# Designing a nanobody against a bacterial diguanylate cyclase

The target is a bacterial diguanylate cyclase: MLKQESITDGLTGLRNRRYFDQRISEEVALSRRYKLPLTLMLVDVDHFKKINDTYGHTVGDEVLKKLSQIILSVVRDSDIVARYGGEEIVIITPNTTKEDAGILAERLREKVEQTKVATIATTQEVVQVTISIGVCALSAVITDQEALLEESDQALYLAKKYGRNRVVISNW

The starting nanobody, numbered sequentially like the target: EVQLVESGGGLVQAGGSLRLFCAASGFAVSNYMMAWLRQAPGKRREWVALINRNGNTAYADSVKDRFTISRDNAKNTVSLQMNSLKPEDTAIYFCARRRFFKFDLWGQGTQVTVSS

Predicted complex (target, then binder):
């Protein structure tokens, strides 16, 4: 019980930021030691502030819970999914090339776009959202967790600035 | 101790050029993603250009092919070369350090005014 509270996010049931910070360090070390591919995906909910402002925080919480369920349904058991911040979700994909992570990211983006993430009880209005995703793999030039995080963040930032609802893969 | 100081702003005629500089102290610019942002009066602050830790650059569509961000690791500076300036480029330009999901350090800004 206490161990679950120290590693999981209370709203979504995903792993929390503390767990992610430790686990990404471990996965980078394993990837370097055994020369296995490792890719990171950073996910952000498009226009999440507008959702909260329009429908209230209870609906925003429902959106995050449903998004988390969708992500867990798409990723493999070996993938690590964590809530990093308010609407920011990170996915560690061990043994996964940049190309394969890109396919997974696009599948996730499409699934979210097609899924009703909440319904407003009083009006029956369907809430739909999109996500933007930044992807970066460990490589000869991206060699540690800080570089991996920074490149994934740059890719995510560009996805948002170029229109949102898209995957950007770092070209290292 | 840790700070960013912008310089090089001023008044310039449309079609002209200007080069902004951002001097960092207390940390190495080569270790972080650095960006230029701008804010025109009455407008939201918008992203202009960035350079990541590994030297990759990106530009907003409105400035692509006219502006160039660069980094001088020996001088610990980031610069923004602005060519073919338009009145719409008039704004306060800010240098910022970006770390995972946010800009955590900002300069004071430097004014660029482009007259027609």
């Amino acid at each position: 019980m206490l161990k679950q509270e120290s590693i999981t996010d209370g709203l979504t049931g995903l792993r929390n930021r503390r767990y992610f910070d430790q686990r990404i360090s471990e996965e980078v070390a394993l990837s370097r030691r055994y020369k296995l591919p490792l890719t990171l995906m950073l996910v952000d909910v498009d226009h999440f502030k507008k959702i909260n402002d329009t429908y209230g925080h209870t609906v925003g919480d429902e959106v995050l819970k449903k998004l988390s369920q969708i992500i867990l349904s798409v990723v493999r058991d070996s993938d690590i999914v964590a809530r990093y911040g308010g609407e920011e979700i990170v996915i560690i994909t061990p043994n996964t090339t940049k190309e394969d992570a890109g396919i997974l990211a696009e599948r996730l983006r499409e699934k979210v776009e097609q899924t009703k993430v909440a319904t407003i009880a009083t009006t029956q209005e369907v809430v739909q959202v999109t996500i933007s995703i930044g992807v970066c793999a460990l490589s000869a030039v991206i060699t540690d967790q800080e570089a991996l995080l920074e490149e994934s963040d740059q890719a995510l930032y560009l996805a948002k600035k170029y229109g949102r609802n898209r995957v950007v893969i770092s070209n290292w | 101790e840790v700070q960013l100081v912008e310089s090089g702003g001023g008044l310039v005629q449309a079609g002209g050029s200007l080069r902004l500089f951002c001097a960092a102290s207390g940390f190495a610019v080569s270790n972080y993603m650095m960006a230029w942002l701008r804010q025109a009066p009455g407008k939201r602050r918008e992203w202009v250009a960035l350079i990541n830790r590994n030297g990759n650059t990106a530009y907003a569509d409105s400035v692509k092919d006219r502006f160039t961000i660069s980094r001088d690791n020996a001088k610990n500076t980031v610069s923004l070369q602005m060519n073919s300036l338009k009145p719409e480029d008039t704004a306060i330009y800010f240098c910022a350090r970006r770390r995972f999901f946010k800009f955590d350090l900002w300069g004071q800004g430097t004014q660029v005014t482009v007259s027609s």

Every structure here, and every gain, loss or unchanged result, is estimated by computation rather than measured.

## 1. Positions 50 and 53

What happens if the binder's CDR2 takes Leu50 to His and Arg53 to His? The variant ranks lower than the starting design, our baseline, and cannot be placed reliably on the target. Leu50 lies against the target's Gln154 and Tyr157, while Arg53 touches Ala147 and forms a salt bridge with Asp144. Histidine is more polar than leucine and usually lacks arginine's charge, so either mutation could be responsible.

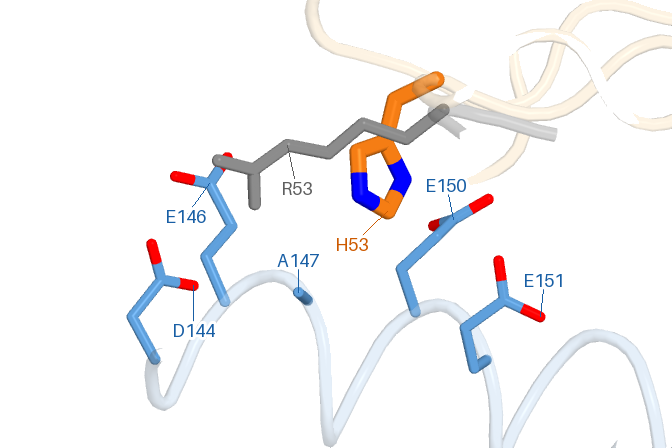
Arg53 to His near the target's Asp144 and Ala147, with the old side chain gray, the new one orange and target residues blue. In every panel, a dashed line is a polar contact in that particular model; only those that persist from model to model count as bonds in the text.

## 2. Positions 50 and 59

How about Leu50 to Gly with Tyr59 to Asp, both in CDR2? This pair is predicted to impair binding, and its pose is uncertain. Glycine removes the side chain that meets the target's Gln154 and Tyr157, whereas Tyr59 only grazes target Tyr162. Lost packing is the more obvious suspect, but the mutations are not tested apart.

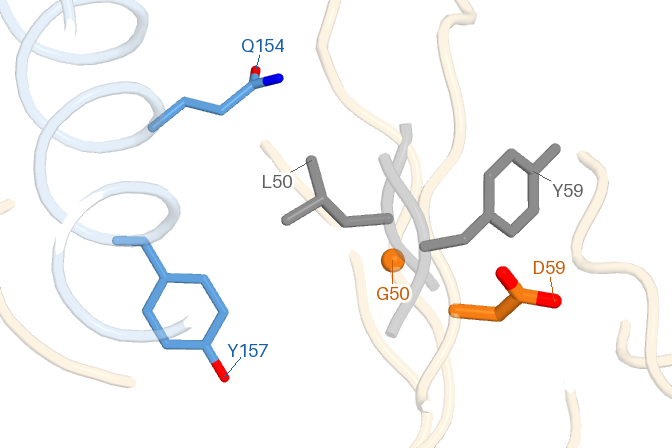
Leu50 to Gly and Tyr59 to Asp, with the target's Gln154 and Tyr157.

## 3. Position 101

What does Phe101 to Ile do in CDR3? It ranks lower, with no dependable model of the complex. Phe101 rests on the target's Leu42, Tyr84, Glu88 and Leu156, and its backbone hydrogen-bonds to Asp153. Isoleucine is also hydrophobic, but its branch next to the backbone may fit this spot poorly.

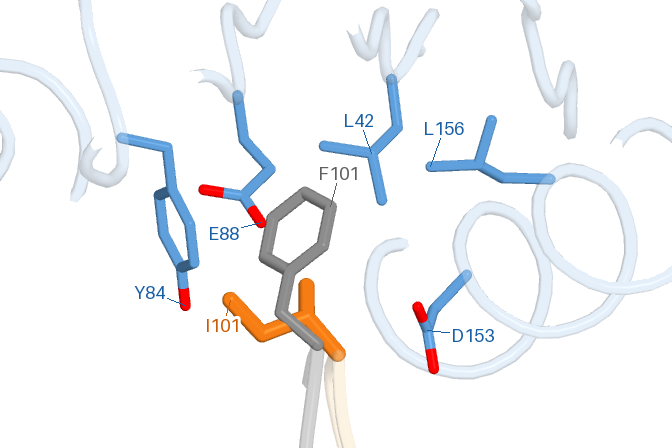
Phe101 to Ile among the target's Leu42, Tyr84, Glu88, Asp153 and Leu156.

## 4. Position 98

And Arg98 to Gly, also in CDR3? The variant ranks far lower and finds no convincing pose. Arg98 forms a salt bridge with Asp153 and lies against Tyr157, on the same target helix. Glycine can do neither and loosens the backbone, so the loop probably loses an anchor.

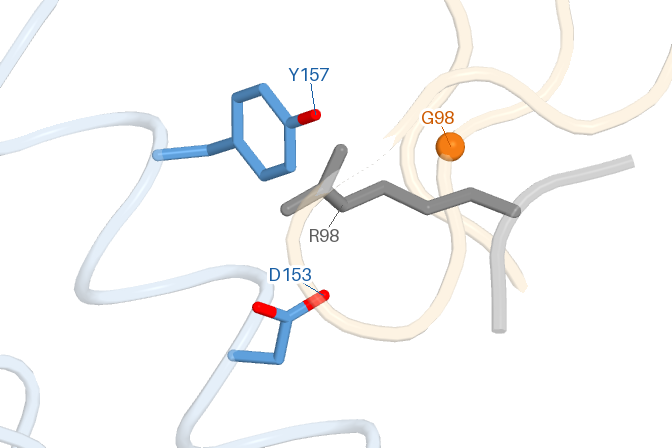
Arg98 to Gly beside the target's Asp153 and Tyr157.

## 5. Position 101

Where does Phe101 to Pro leave us? It ranks higher and becomes the baseline. Of phenylalanine's target contacts, proline keeps only Glu88, and it has no backbone NH to donate a hydrogen bond. However, the binder's neighboring Phe100 now reaches the target's Glu88 and Asp153. Proline may shape the loop so that Phe100 seats better, which isoleucine presumably cannot do.

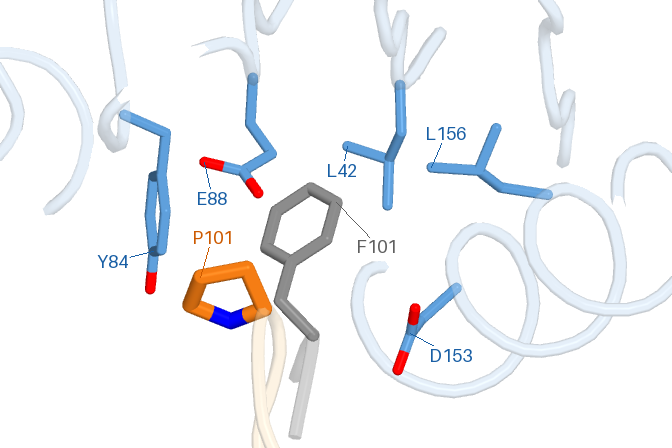
Phe101 to Pro, with the target's Leu42, Tyr84, Glu88, Asp153 and Leu156.

## 6. Positions 52 and 100

What follows from Asn52 to Tyr in CDR2 and Phe100 to Asn in CDR3? Predicted binding is greatly impaired, and the pose is unresolved. Asn52 hydrogen-bonds to the target's Glu151 and Gln154, where tyrosine may be too bulky. Phe100 occupies a largely hydrophobic patch including target Leu42, Tyr84, Val90 and Leu149, a poor setting for a small amide. Either could account for the drop.

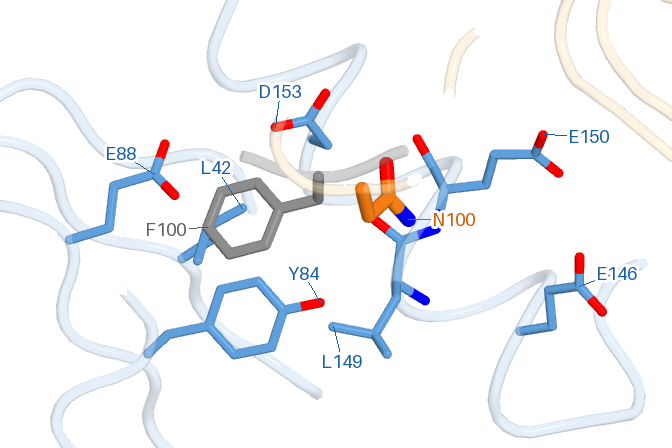
Phe100 to Asn near the target's Leu42, Tyr84, Glu88 and Leu149.

## 7. Positions 56 and 99

What if we combine Asn56 to Glu in CDR2 with Arg99 to Lys in CDR3? The variant ranks lower. Asn56 lies on the target's Trp172, but glutamate merely brushes Leu158 and Asn171. Arg99 has no stable partner, and lysine only skims target Glu150.

The binder also shifts, gaining hydrogen bonds to the target's Asn171 and Glu150. These apparently fail to repay the packing lost between its Trp47 and target Tyr157, and between its CDR3 and target Glu88.

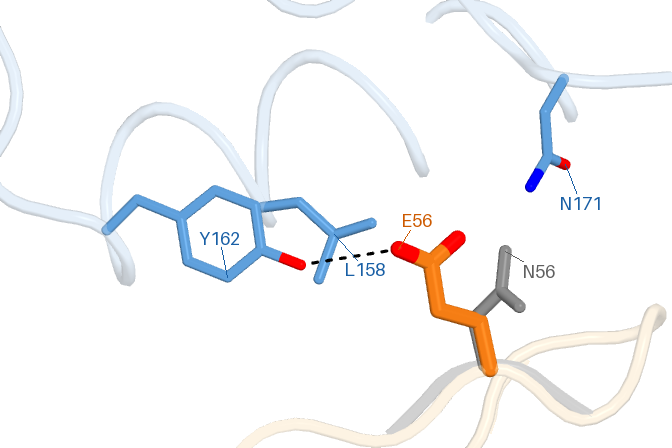
Asn56 to Glu near the target's Leu158, Tyr162 and Asn171, with the old binder laid onto the new pose.

## 8. Positions 50, 98 and 100

How do Leu50 to Ile, Arg98 to Lys and Phe100 to Val fare together? They rank far lower, without a trustworthy pose. Each keeps its chemical class but changes shape: isoleucine branches differently beside the target's Tyr157, lysine has less reach toward Asp153, and valine is small for the patch around Leu42. We cannot apportion the loss from this variant.

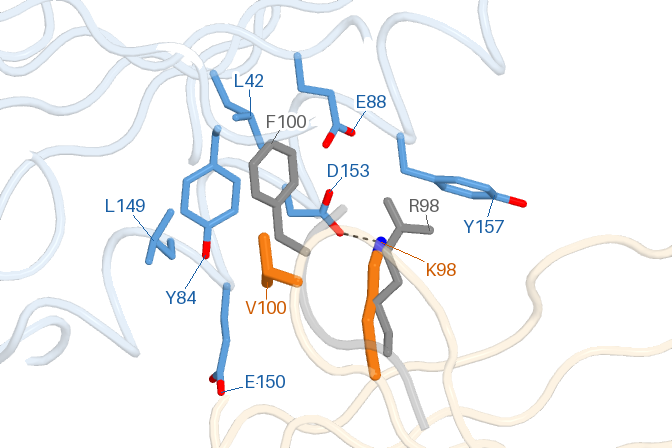
Phe100 to Val and Arg98 to Lys, with target residues including Leu42, Tyr84, Asp153 and Tyr157.

## 9. Positions 59, 98 and 103

What about Tyr59 to Lys in CDR2, with Arg98 to Phe and Phe103 to His in CDR3? The set is predicted to impair binding severely, and its placement is doubtful. Phenylalanine cannot form a salt bridge with the target's Asp153, and histidine makes the binder's contact with Tyr157 more polar. Tyr59 has little contact to lose, so suspicion falls mainly on CDR3.

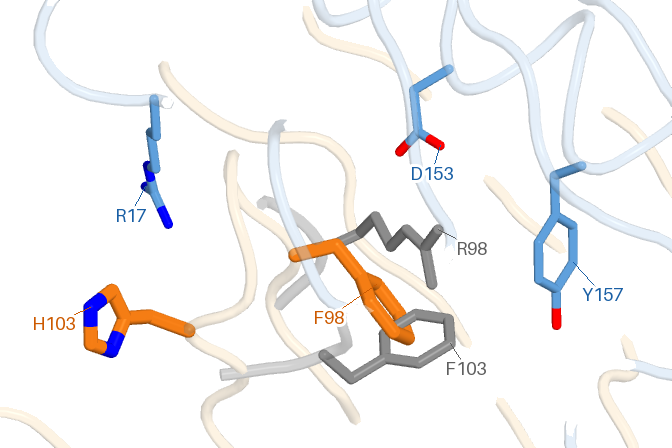
Arg98 to Phe and Phe103 to His near the target's Arg17, Asp153 and Tyr157, with the variant laid onto the earlier pose.

## 10. Position 98

What does Arg98 to Lys do alone? It ranks far lower, and no reliable pose emerges. Positive charge is evidently not enough in this baseline. Arginine's flat guanidinium group can donate several hydrogen bonds to the target's Asp153 while lying against Tyr157, a geometry that lysine may struggle to match.

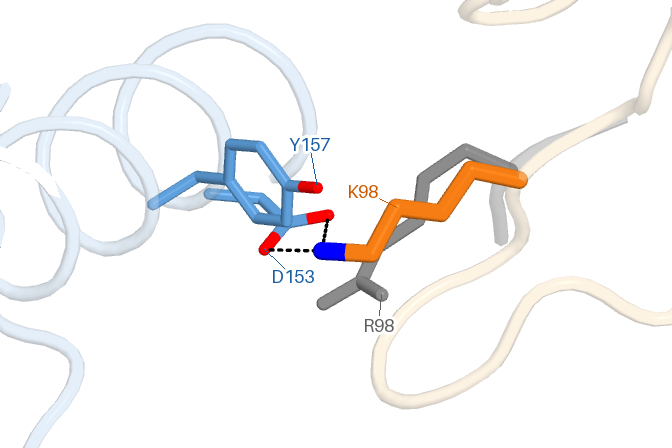
Arg98 to Lys next to the target's Asp153 and Tyr157.

## 11. Positions 52, 56 and 58

Suppose CDR2 takes Asn52 to Leu, Asn56 to Ile and Ala58 to Asp: what then? The variant ranks far higher, and all three mutations enter the baseline.

Leu52 trades hydrogen bonds to the target's Glu151 and Gln154 for packing along Gln154, Tyr157 and Leu158. Ile56 leaves target Trp172 and just reaches Leu158. Where Ala58 touches Leu158, aspartate instead forms a salt bridge with Lys161 and a hydrogen bond to Tyr157.

The pose moves too: the binder's Tyr32 gains the target's Glu146 and Glu150, while its Trp47 and Arg98 come away from Tyr157, and Trp47 from Lys161. Hydrophobic cover beside a matched charge plausibly suits this helix, though no single mutation can claim the gain.

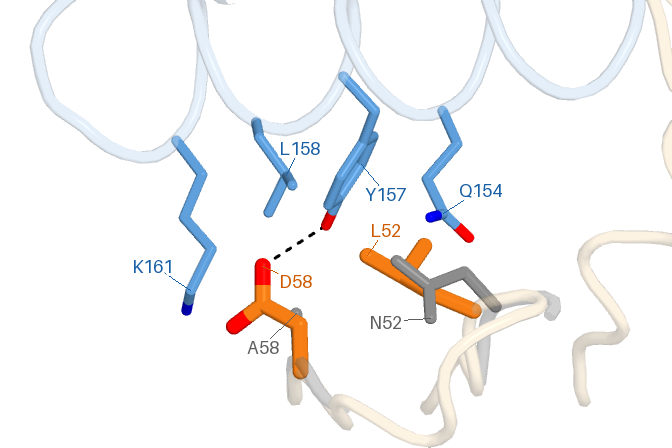
Asn52 to Leu and Ala58 to Asp by the target's Gln154, Tyr157, Leu158 and Lys161, with the old binder laid onto the new pose.

## 12. Positions 32 and 100

What comes of Tyr32 to Phe in CDR1 and Phe100 to Leu in CDR3? A large fall in predicted binding. Without its hydroxyl, residue 32 loses the hydrogen bond and packing with the target's Glu146. Leu100 keeps target Leu42, Tyr84 and Asp153, but loses Glu88, Val90, Leu149 and a backbone hydrogen bond to Glu150. Both trimmed side chains may contribute.

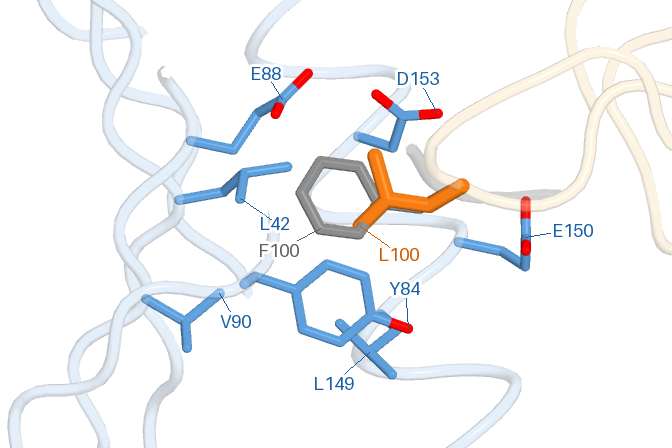
Phe100 to Leu among target residues including Leu42, Tyr84, Val90 and Leu149.

## 13. Positions 52, 54 and 101

How does the binder respond to Leu52 to Asp, Asn54 to Tyr and Pro101 to Met? It ranks far lower. Asp52 hydrogen-bonds to the target's Gln154 but abandons Tyr157 and Leu158. Tyr54 adds hydrogen bonds to target Glu151 and Trp172. Met101 trades target Tyr84 for Leu42 and a backbone bond to Asp153, while the binder's Lys102 approaches the like-charged target Arg17. Lost packing, a freer loop and repulsion may together outweigh the new bonds.

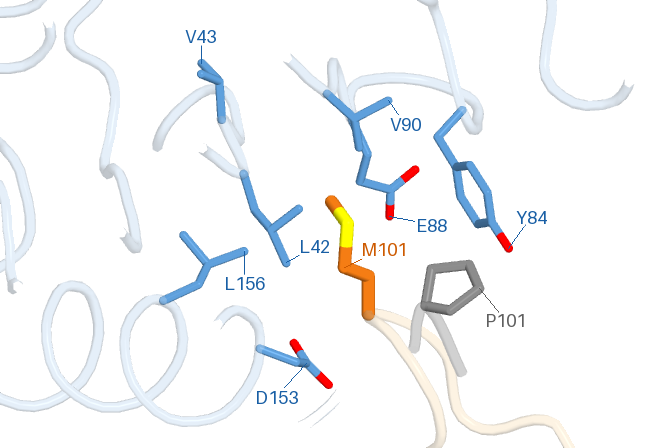
Pro101 to Met, with target residues including Leu42, Tyr84, Glu88 and Asp153.

## 14. Positions 53, 54 and 56

What is the effect of Arg53 to Ser, Asn54 to Asp and Ile56 to Asp in CDR2? Predicted binding is sharply impaired. Ser53 hydrogen-bonds to the target's Gln154 but gives up arginine's salt bridge, which in this baseline is with Glu151. Asp54 loses its hold on Gln154, and Asp56 loses the light touch on Leu158. The loop becomes much more negative near the target's Glu150 and Glu151, so repulsion is a reasonable explanation.

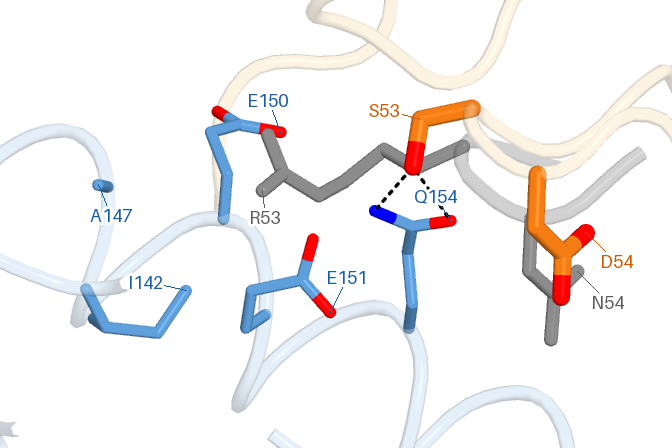
Arg53 to Ser and Asn54 to Asp near the target's Glu150, Glu151 and Gln154.

## 15. Positions 33, 56 and 98

Where do Met33 to Lys, Ile56 to Met and Arg98 to Lys land? Lower than the baseline. Met33, in CDR1, spans the target's Asp153, Gln154 and Tyr157, whereas lysine hardly reaches Tyr157. Met56 settles on target Leu158 and Lys161, but the binder's Leu52 loses Leu158. Lys98 does keep the salt bridge to Asp153 here. Lost packing at 33 may matter, although lysine at 98 was costly by itself earlier.

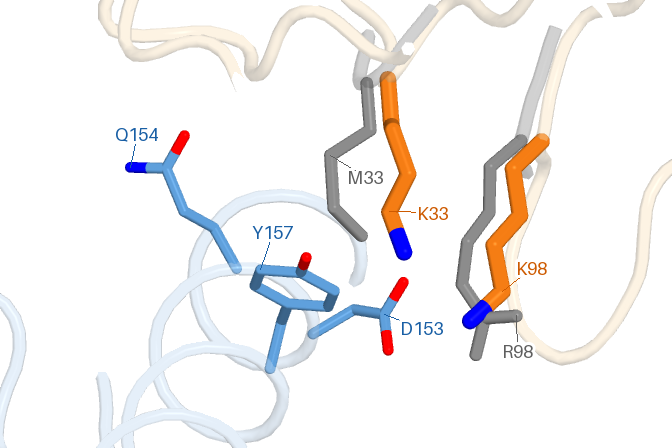
Met33 to Lys and Arg98 to Lys against the target's Asp153, Gln154 and Tyr157.

## 16. Positions 50 and 53

What if CDR2 carries Leu50 to Asp and Arg53 to Gly? The pair ranks lower. Asp50 stays against the target's Tyr157 and adds a hydrogen bond, but puts a charge where a hydrophobic group sat. Gly53 keeps the backbone bond to target Gln154 while losing Glu150 and the Glu151 salt bridge. The binder's Asn54 also lets go of Gln154.

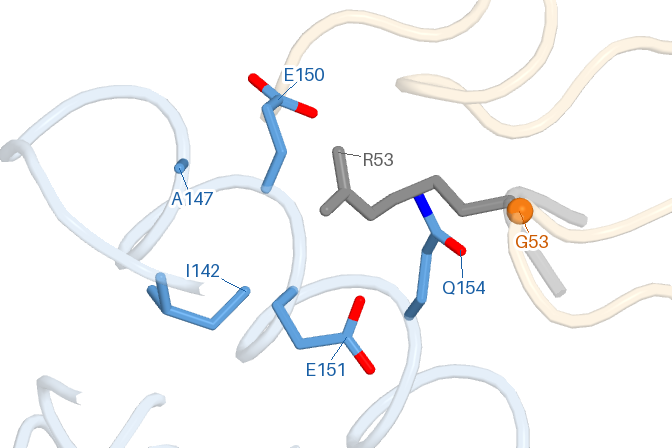
Arg53 to Gly, with the target's Ala147, Glu150, Glu151 and Gln154.

## 17. Position 53

And Arg53 to Gly by itself? It ranks about level, and the baseline keeps arginine. The same contacts disappear, while the binder's Ile56 again settles onto target Leu158. The salt bridge thus seems dispensable, perhaps because water competes for it. This points to Asp50 as the cost in the previous variant, probably because shielding a charge from water costs more than its hydrogen bond returns.

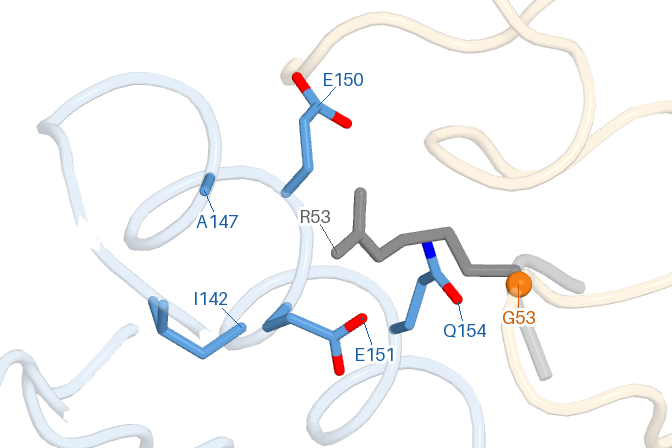
Arg53 to Gly alone, near the target's Glu150, Glu151 and Gln154.

## 18. Positions 29 and 31

What do Val29 to Phe and Asn31 to Tyr do in CDR1? They are predicted to improve binding, and both join the baseline. Asn31 only grazes the target's Glu150, but tyrosine lies across Asp144, Glu146 and Ala147, hydrogen-bonding to Asp144 and, through its backbone, to Gln154. Its ring and hydroxyl seem suited to this acidic edge. Neither side chain at 29 holds a target contact, so any contribution there is probably indirect, and the two mutations are not separated.

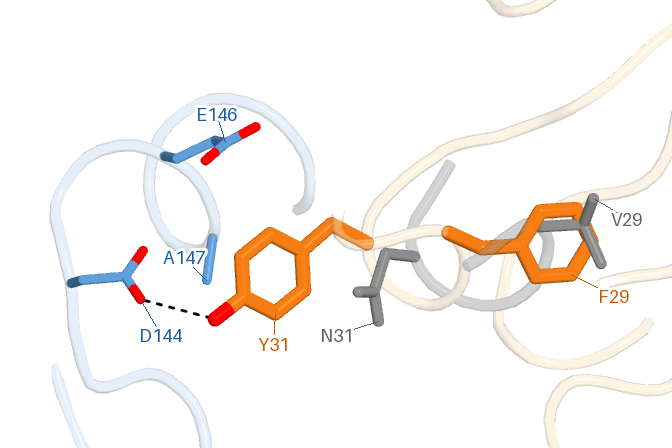
Asn31 to Tyr and Val29 to Phe, with the target's Asp144, Glu146 and Ala147.

## What this target wants from a binder

The best design carries Val29 to Phe, Asn31 to Tyr, Asn52 to Leu, Asn56 to Ile, Ala58 to Asp and Phe101 to Pro. It ranks far higher than the start, with a confidently modelled interface.

Its sequence is: EVQLVESGGGLVQAGGSLRLFCAASGFAFSYYMMAWLRQAPGKRREWVALILRNGITDYADSVKDRFTISRDNAKNTVSLQMNSLKPEDTAIYFCARRRFPKFDLWGQGTQVTVSS

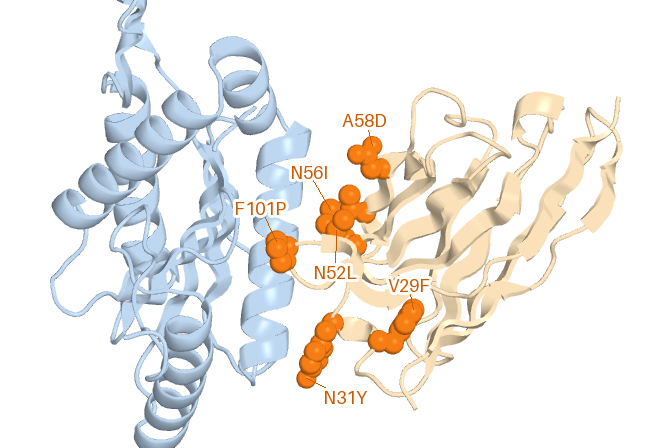
The final complex, with the target pale blue, the binder pale orange and side chains that differ from the start as orange spheres.

In CDR3, the predictions favor arginine at 98 facing the target's Asp153, and proline at 101. They also favor keeping Phe100 in the patch formed by target Leu42, Tyr84 and Leu149, though it is only ever replaced alongside other mutations.

Along the target helix bearing Gln154, Tyr157 and Leu158, they favor hydrophobic side chains at binder positions 33, 50, 52 and 56, with aspartate at 58 meeting Lys161. At the acidic edge, they favor tyrosines at 31 and 32, hydrogen-bonding to target Asp144 and Glu146. Most of these preferences come from grouped mutations. Position 53 tolerates losing its side chain.

The predictions argue against replacing Arg98, even with lysine, shrinking Phe100, putting charges at 33, 50 or 52, and clustering acidic residues at 54 and 56. Extra hydrogen bonds do not rescue the variants that give up packing to make them.